# Interface mutations in a minibinder against a PH domain-containing protein

The target was a PH domain-containing protein from a Saprospiraceae bacterium.

Target sequence, possibly a single domain: MGDNLFPEYSEQFLEDADHEKKWLAIIQQRVEELLEKDPGLLFSHLYRLDVEESILQSILKNVSANQLPTAISEEIWKRQKARIMSRKNNPQGWILDSDF

Starting binder sequence: QEEREEAFRNAEFDAILRRAQEEYREFAREIRERFKERKEEYRDNPDDPEVREELRRQRREYRRILNEALRDLLILYAKIVYRQARRRR

Structure prediction before any mutation:
């Protein structure tokens, strides 16, 4: 049953800078672990979050090694936030409109 | 036929990743062991500020070396993982 590699962000705290900062720290700790122990799992999850390969490769090639977890975590948050915003802006169409 | 060809190519990709990961793990073990030996050279003066600063400097350098090697492995991992994922679409 679709286990998230990362905890889900509570929508009620969207745009709350303190909660978002704590959230990024949690993501970053998990990213650091996966980069060392199971990068294949991390990258499979990035793919499922729709992070483009060109973006991931650019991060891996250009961001300093000690900043890689931060850069990857920001991309994860960006995609999670986009999904939250999509659900809020289009709750009816978020399944499929082709059924009509 | 096509399923057998795809399974064979996936096994080749998995073997490449396994070998690269094993090489990285061996390199990382060697680097960590060098730092451990260096730390042991200073065990008689563990609270000396100059010793502490030198050990911090060396830890940063060994970490930098490991991070660059890990970056190379990650670039390869991302390429193969995304290729495999695209082929399953």
């Amino acid at each position: 049953m679709g286990d998230n590699l990362f905890p889900e962000y509570s929508e009620q705290f969207l745009e709350d800078a303190d909660h978002e900062k704590k959230w990024l720290a949690i993501i970053q700790q998990r990213v650091e672990e996966l980069l060392e122990k199971d990068p294949g799992l991390l990258f499979s999850h990035l793919y499922r979050l729709d992070v483009e390969e060109s973006i991931l490769q650019s991060i891996l090639k250009n961001v300093s090694a000690n900043q890689l977890p931060t850069a990857i975590s920001e991309e994860i948050w960006k995609r999670q936030k986009a999904r939250i915003m999509s659900r809020k802006n289009n709750p009816q169409g978020w399944i499929l409109d082709s059924d009509f | 036929q096509e399923e057998r060809e795809e399974a064979f190519r996936n096994a080749e990709f998995d073997a490449i990743l396994r070998r690269a990961q094993e090489e990285y793990r061996e390199f990382a073990r060697e680097i960590r062991e060098r730092f451990k030996e260096r730390k042991e050279e200073y065990r008689d003066n563990p609270d000396d500020p100059e010793v502490r600063e030198e050990l911090r400097r060396q830890r940063r350098e060994y970490r930098r070396i490991l991070n660059e090697a890990l970056r190379d492995l990650l670039i390869l991992y991302a390429k193969i993982v995304y290729r495999q994922a695209r082929r399953r679409r």

All structures were predicted, and every statement about binding rests on computed scores of their interfaces, not on measurement.

## 1. R71I/L74I

The R71I/L74I variant was a far poorer predicted binder than the starting design, which remained the working design. On the binder's second helix, R71 had hydrogen-bonded to the backbone of target L60, K61 and V63, while L74 lay against target L35, P39, F43 and L60. Isoleucine cannot supply those side-chain hydrogen bonds, a plausible cost, but the variant could not be placed reliably and neither mutation was isolated.

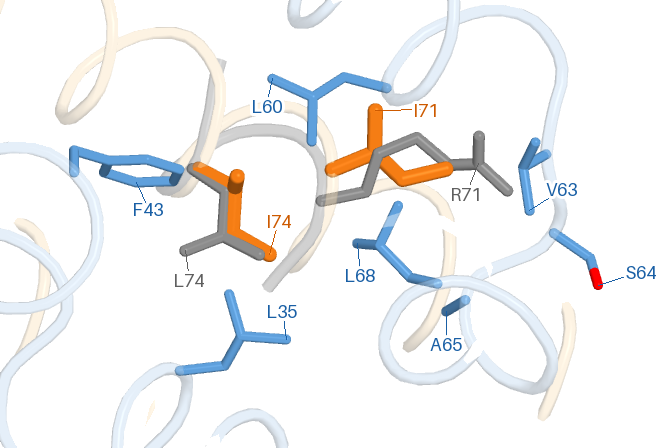
Binder R71I and L74I (old side chains gray, new orange) beside target residues (blue) including L35, F43, L60 and V63. In every panel, a dashed line is a polar contact in that particular model; a bond that most other predictions lack is treated as absent in the text.

## 2. R32L/Y82F

R32L/Y82F was expected to reduce affinity sharply and was discarded. Binder Y82 had hydrogen-bonded to the backbone of target Y47 and V51, which phenylalanine cannot do without a hydroxyl. Binder R32, on the first helix, had no consistent target contact. With no dependable model of the new complex, the contacts could not show which mutation was responsible.

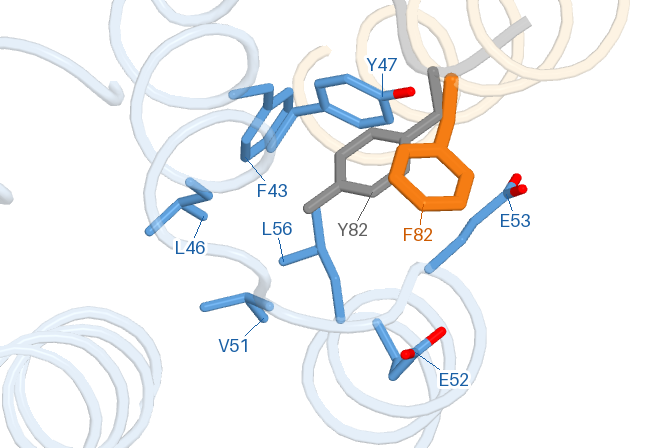
Binder Y82F, superimposed on the earlier design's pose, near target F43, Y47, V51, E53 and L56.

## 3. I75V/A85M

I75V/A85M gave a better predicted binder and became the working design. Binder A85 had touched only target Y47, whereas the longer, flexible methionine also reached S44 and R48. Binder V75 kept the backbone hydrogen bond to target Q57 and the contact with K61, but no longer reached L60. The broader packing of methionine seemed the likelier source of the gain, although the mutations were not separated.

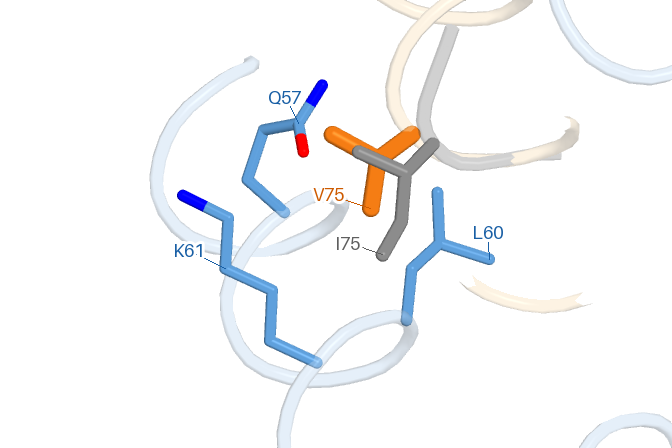
Binder I75V beside target Q57, L60 and K61.

## 4. K39A/V75I/K79G

K39A/V75I/K79G was inferior by the score and was not kept. Isoleucine at binder position 75 recovered its contact with target L60, position 39 had no stable partner, and position 79 only grazed target E53 and Q57 before and after. These contacts did not explain the decline, though glycine may have made the second helix less stable.

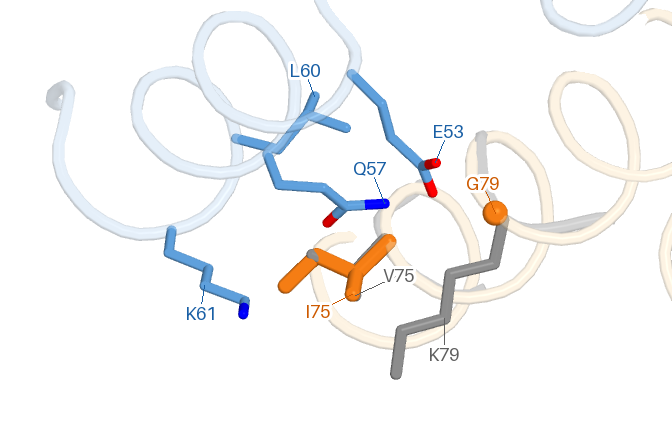
Binder V75I and K79G with target E53, Q57, L60 and K61.

## 5. A78M/M85L

Affinity was expected to fall with A78M/M85L, so the working design stood. Binder A78 had sat against target F43 and L56, and methinine extended to E53, Q57 and L60 as well. However, binder L74 lost target L35 and F43, and binder V75 lost its hydrogen bond to target Q57, suggesting that the extra bulk displaced its neighbours. Binder L85 also fell short of target R48.

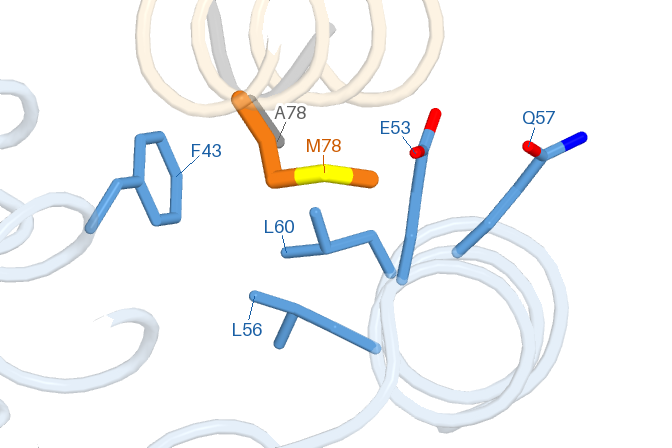
Binder A78M among target F43, E53, L56, Q57 and L60.

## 6. R60K/Y77M

R60K/Y77M was about equal to the working design by the score and was not adopted. Binder M77 retained the tyrosine's packing against target P39 and F43, giving up only G40, which suggested that this patch did not require an aromatic ring. Neither residue at binder position 60 engaged the target consistently.

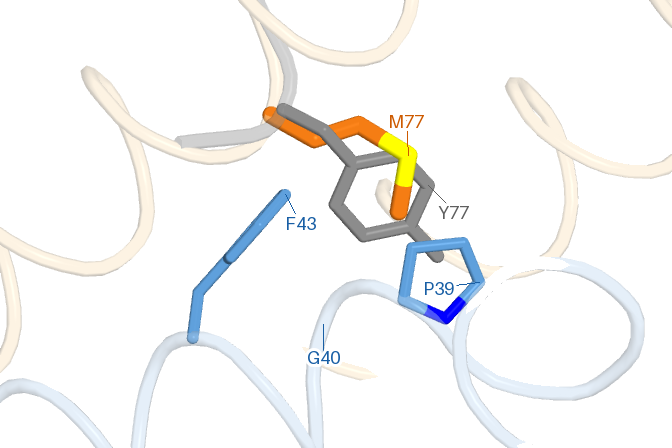
Binder Y77M facing target P39, G40 and F43.

## 7. N67L/V75I/Y77M

N67L/V75I/Y77M was expected to enhance affinity, and all three mutations were carried forward. Binder N67 had rested on target A65, whereas leucine met a nonpolar cluster of target L35, L68 and P69. Binder I75 regained target L60, and binder M77 again covered target P39 and F43. Elsewhere, binder Y24 gained a hydrogen bond to the target L35 backbone and binder R59 a salt bridge to target E36, while binder R71 lost target K61. Since V75I and Y77M had each appeared without benefit, N67L was the probable contributor, though it was not tested alone.

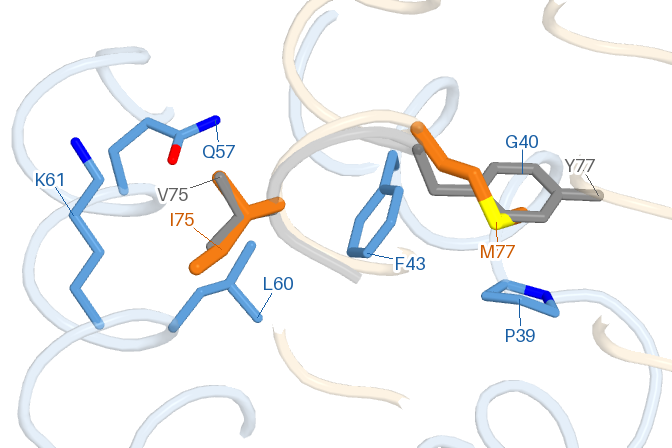
Binder V75I and Y77M with target P39, F43, Q57, L60 and K61.

## 8. V81N/M85W

V81N/M85W produced a poorer predicted binder and was set aside. Binder V81 had packed against target F43 and S44, but the polar asparagine merely brushed G40. Binder W85 contacted target F43, S44 and Y47 and made a backbone hydrogen bond to Y47, while losing R48. The polar contacts recently gained by binder Y24 and R59 disappeared too. Either lost nonpolar packing or the bulky indole could have shifted the binder.

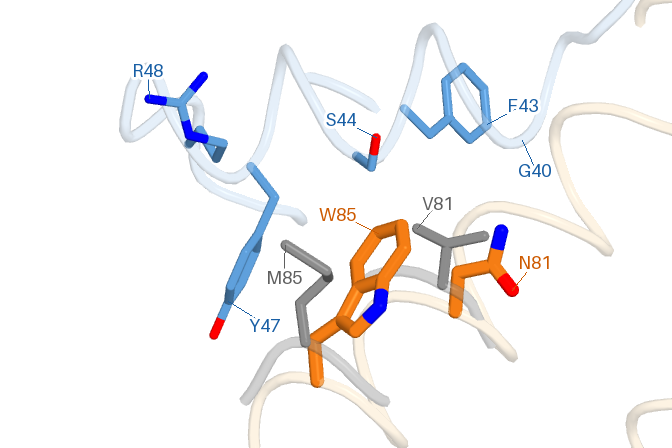
Binder V81N and M85W near target G40, F43, S44, Y47 and R48.

## 9. R63H/Y82L/M85L

By the score, R63H/Y82L/M85L was greatly inferior, and the working design was retained. The mutations replaced binder R63, which formed a salt bridge with target E32, the aromatic binder Y82, which lay against target Y47, E53 and L56, and binder M85, which reached target R48. No trustworthy arrangement emerged for the variant, so the loss could not be apportioned.

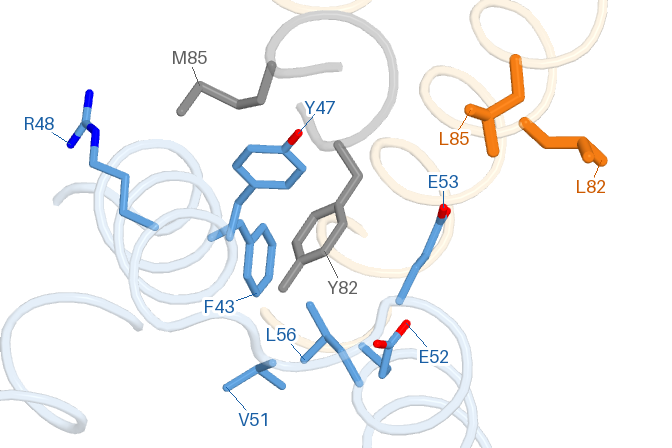
Binder Y82L and M85L, overlaid on the earlier design's pose, beside target F43, Y47, R48, E53 and L56.

## 10. Y24R/M85L

Y24R/M85L was expected to reduce affinity and was dropped. On the first helix, binder Y24 had touched target L35 and P39 and hydrogen-bonded to the L35 backbone. Arginine kept P39 but bonded instead to the backbone of target E36 and K37. Binder L85 again missed target R48. Every variant containing M85L had now fared worse, suggesting that methinine's reach mattered, although other mutations always accompanied it.

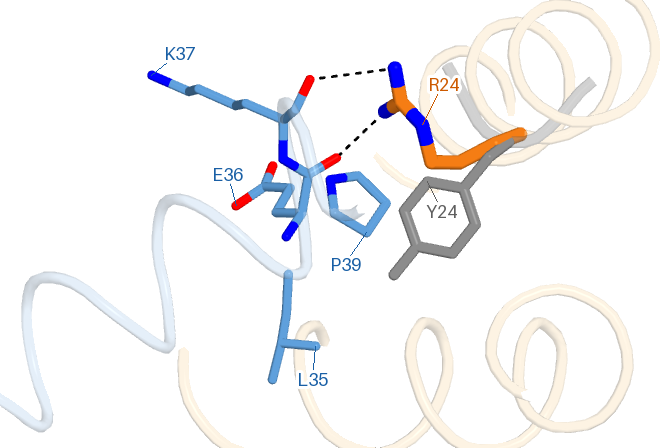
Binder Y24R with target L35, E36, K37 and P39.

## 11. I75L/Y82R

I75L/Y82R made a much poorer predicted binder and was rejected. Binder R82 touched only target E53, without forming a salt bridge, and lost the tyrosine's contacts with target Y47, V51 and L56. Binder L75 still met target L60 and K61 but lacked the backbone hydrogen bond to Q57. Distant contacts also rearranged, consistent with a charged side chain fitting badly into a largely nonpolar site and moving the binder.

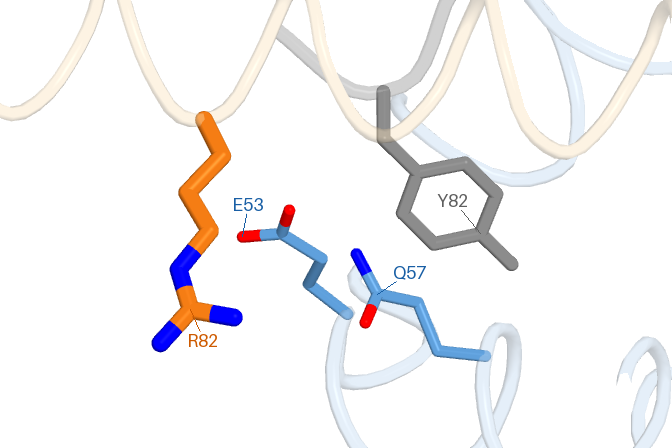
Binder Y82R near target E53 and Q57, with the old binder superimposed on the new pose.

## 12. R64A/Y82F

R64A/Y82F was superior by the score and became the working design. Binder F82 gave up the hydroxyl's hydrogen bonds, kept its packing with target Y47, E53 and L56, and added F43 and L46. Binder A64 touched target N66, as arginine had. The ring thus appeared more important than the hydroxyl at position 82, and the decline in variant 2 may have reflected R32L or the different surrounding sequence.

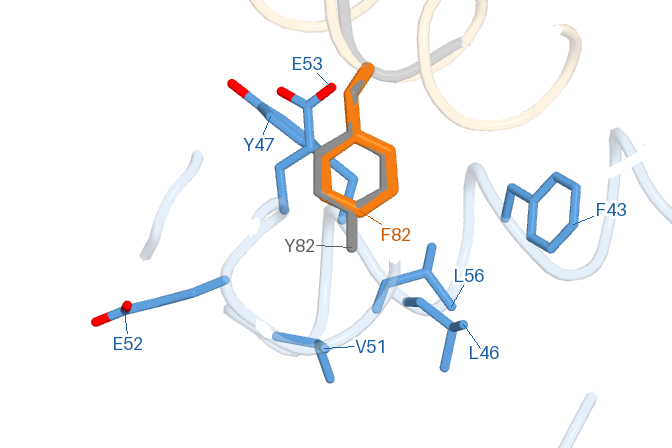
Binder Y82F among target F43, L46, Y47, V51, E53 and L56.

## 13. E68G/R86H

E68G/R86H left expected affinity essentially unchanged, and neither mutation was retained. Binder H86 still lay against target Y47 and exchanged the arginine's salt bridge with target E53 for a hydrogen bond to Y47, so that salt bridge appeared replaceable. Binder position 68 made only glancing contact with target A65 in either form.

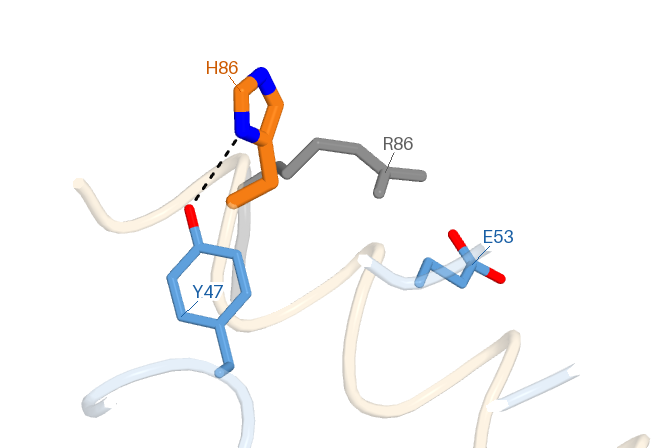
Binder R86H beside target Y47 and E53.

## 14. L74F/M77Q

With L74F/M77Q, a large reduction in affinity was expected, and the working design stayed. Binder L74 and M77 had both covered the nonpolar surface of target P39 and F43. The modelled complex was too uncertain to assign new contacts. Phenylalanine may have been too bulky there, or glutamine too polar.

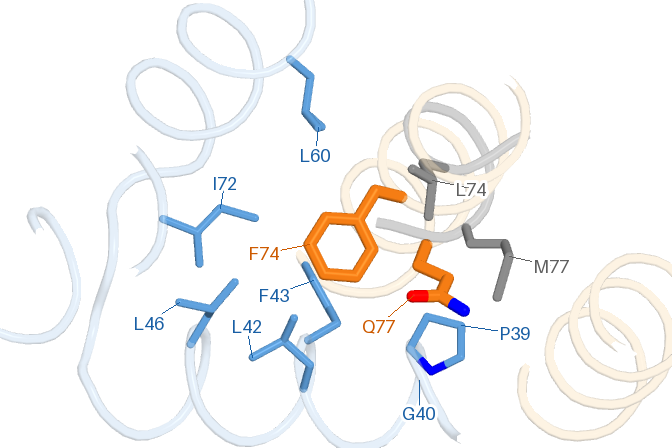
Binder L74F and M77Q near target residues including P39, F43, L46 and L60.

## 15. Q58I/R63L

Q58I/R63L yielded a better predicted binder and was carried forward. Binder R63 had formed salt bridges with target E32 and E36. Leucine still packed against both and added target L35, while binder R60 took up a salt bridge with target E32. Position 58 of the binder had no persistent contact before or after. The gain plausibly came from covering more nonpolar surface while a neighbour preserved the charge pairing, although an indirect effect of Q58I was not excluded.

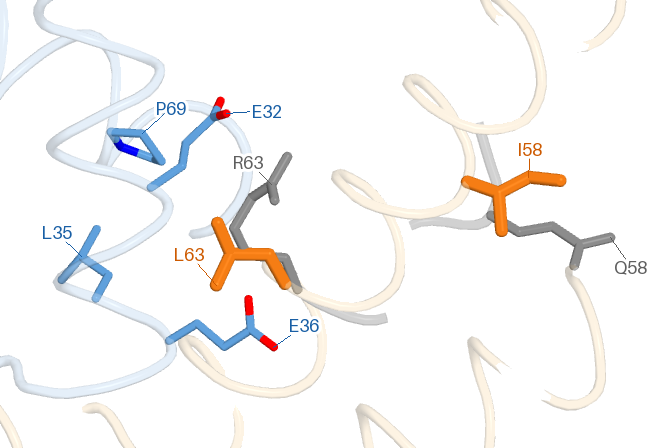
Binder Q58I and R63L with target E32, L35, E36 and P69.

## 16. D47E/K79A

D47E/K79A was comparable by the score and did not replace the working design. Binder position 47 lay in a loop without a regular target partner, and both lysine and alanine at binder position 79 only skimmed target E53 and Q57. The lysine therefore seemed dispensable, and loss of its charge was an unlikely explanation for variant 4.

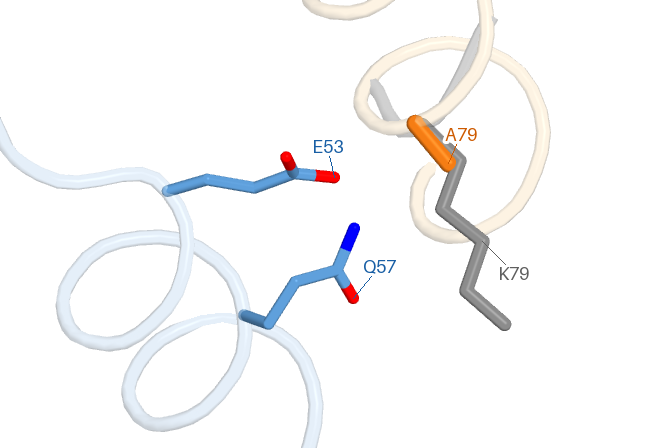
Binder K79A near target E53 and Q57.

## 17. R59K/A78G/R86D

R59K/A78G/R86D was neither a better nor a poorer predicted binder and was not taken further. Binder K59 lost the salt bridge to target E36, and binder G78 kept only marginal contact with target F43. Binder D86, like histidine earlier, hydrogen-bonded to target Y47 instead of pairing with E53. These positions appeared tolerant of such changes, unless gains and losses cancelled.

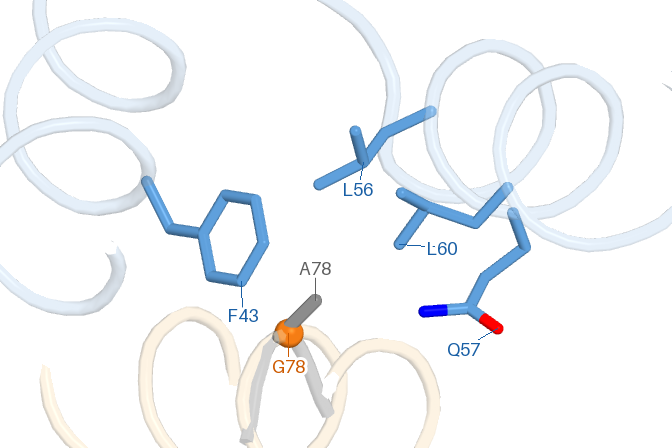
Binder A78G facing target F43, L56, Q57 and L60.

## 18. L74D/M77I

L74D/M77I proved far inferior by the score and was discarded. Both binder positions lost target P39. Binder D74 now lay by target F43, L56 and L60 and hydrogen-bonded to Y47, while binder I77 met target G40 and F43. This pattern suggested a displaced helix, perhaps because burying a carboxylate against nonpolar residues is costly, though the branched isoleucine may have contributed.

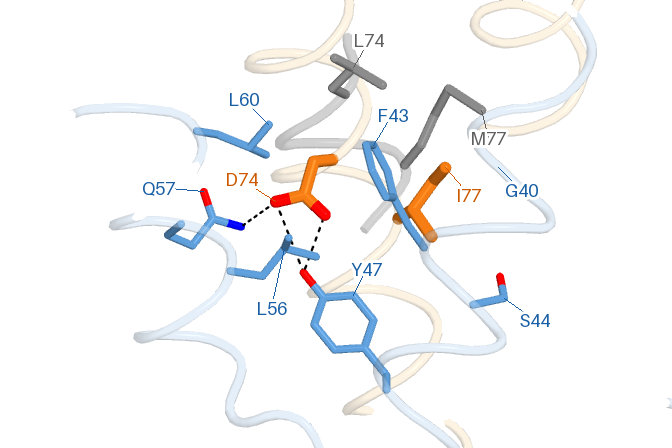
Binder L74D and M77I near target G40, F43, Y47, L56 and L60, with the old binder overlaid on the new pose.

## The final design and the target's preferences

Variant 15 was the best design overall, a far better predicted binder than the start, with a confidently modelled interface. It carried Q58I/R63L/R64A/N67L/Y77M/Y82F/A85M, position 75 having returned to isoleucine.

Final binder sequence: QEEREEAFRNAEFDAILRRAQEEYREFAREIRERFKERKEEYRDNPDDPEVREELRRIRREYLAILLEALRDLLILMAKIVFRQMRRRR

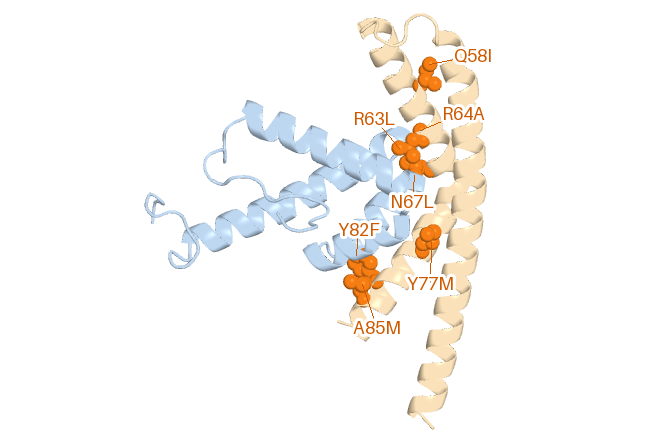
The whole final complex, with the target in pale blue, the binder in pale orange and side chains that differ from the start as orange spheres.

The predictions favored a long nonpolar face on the binder's second helix. Leucines at binder positions 63 and 67 covered target L35, binder L74 and M77 covered target P39 and F43, and binder I75 met target L60 and K61. Further along, the preferred binder residues were a small side chain at 78, valine at 81, an aromatic ring at 82 among target F43, L46, Y47 and L56, and methionine at 85 reaching target R48. Polar contacts bordered this face: binder Y24 and R71 bonded to the target backbone, and binder R32, R59 and R60 paired with target E36 or E32.

Because mutations always came in groups, the cautions are inferences. The predictions argued against charge at binder positions 74 and 82, other replacements of L74, extra bulk at 78, polar amides at 77 and 81, leucine or tryptophan at 85, and removal of Y24, R71 or possibly R32. They tolerated changes at 68 and 86 and alanine at 79, and overall favored close-fitting hydrophobic side chains along the middle of the interface, with charges kept to its edges.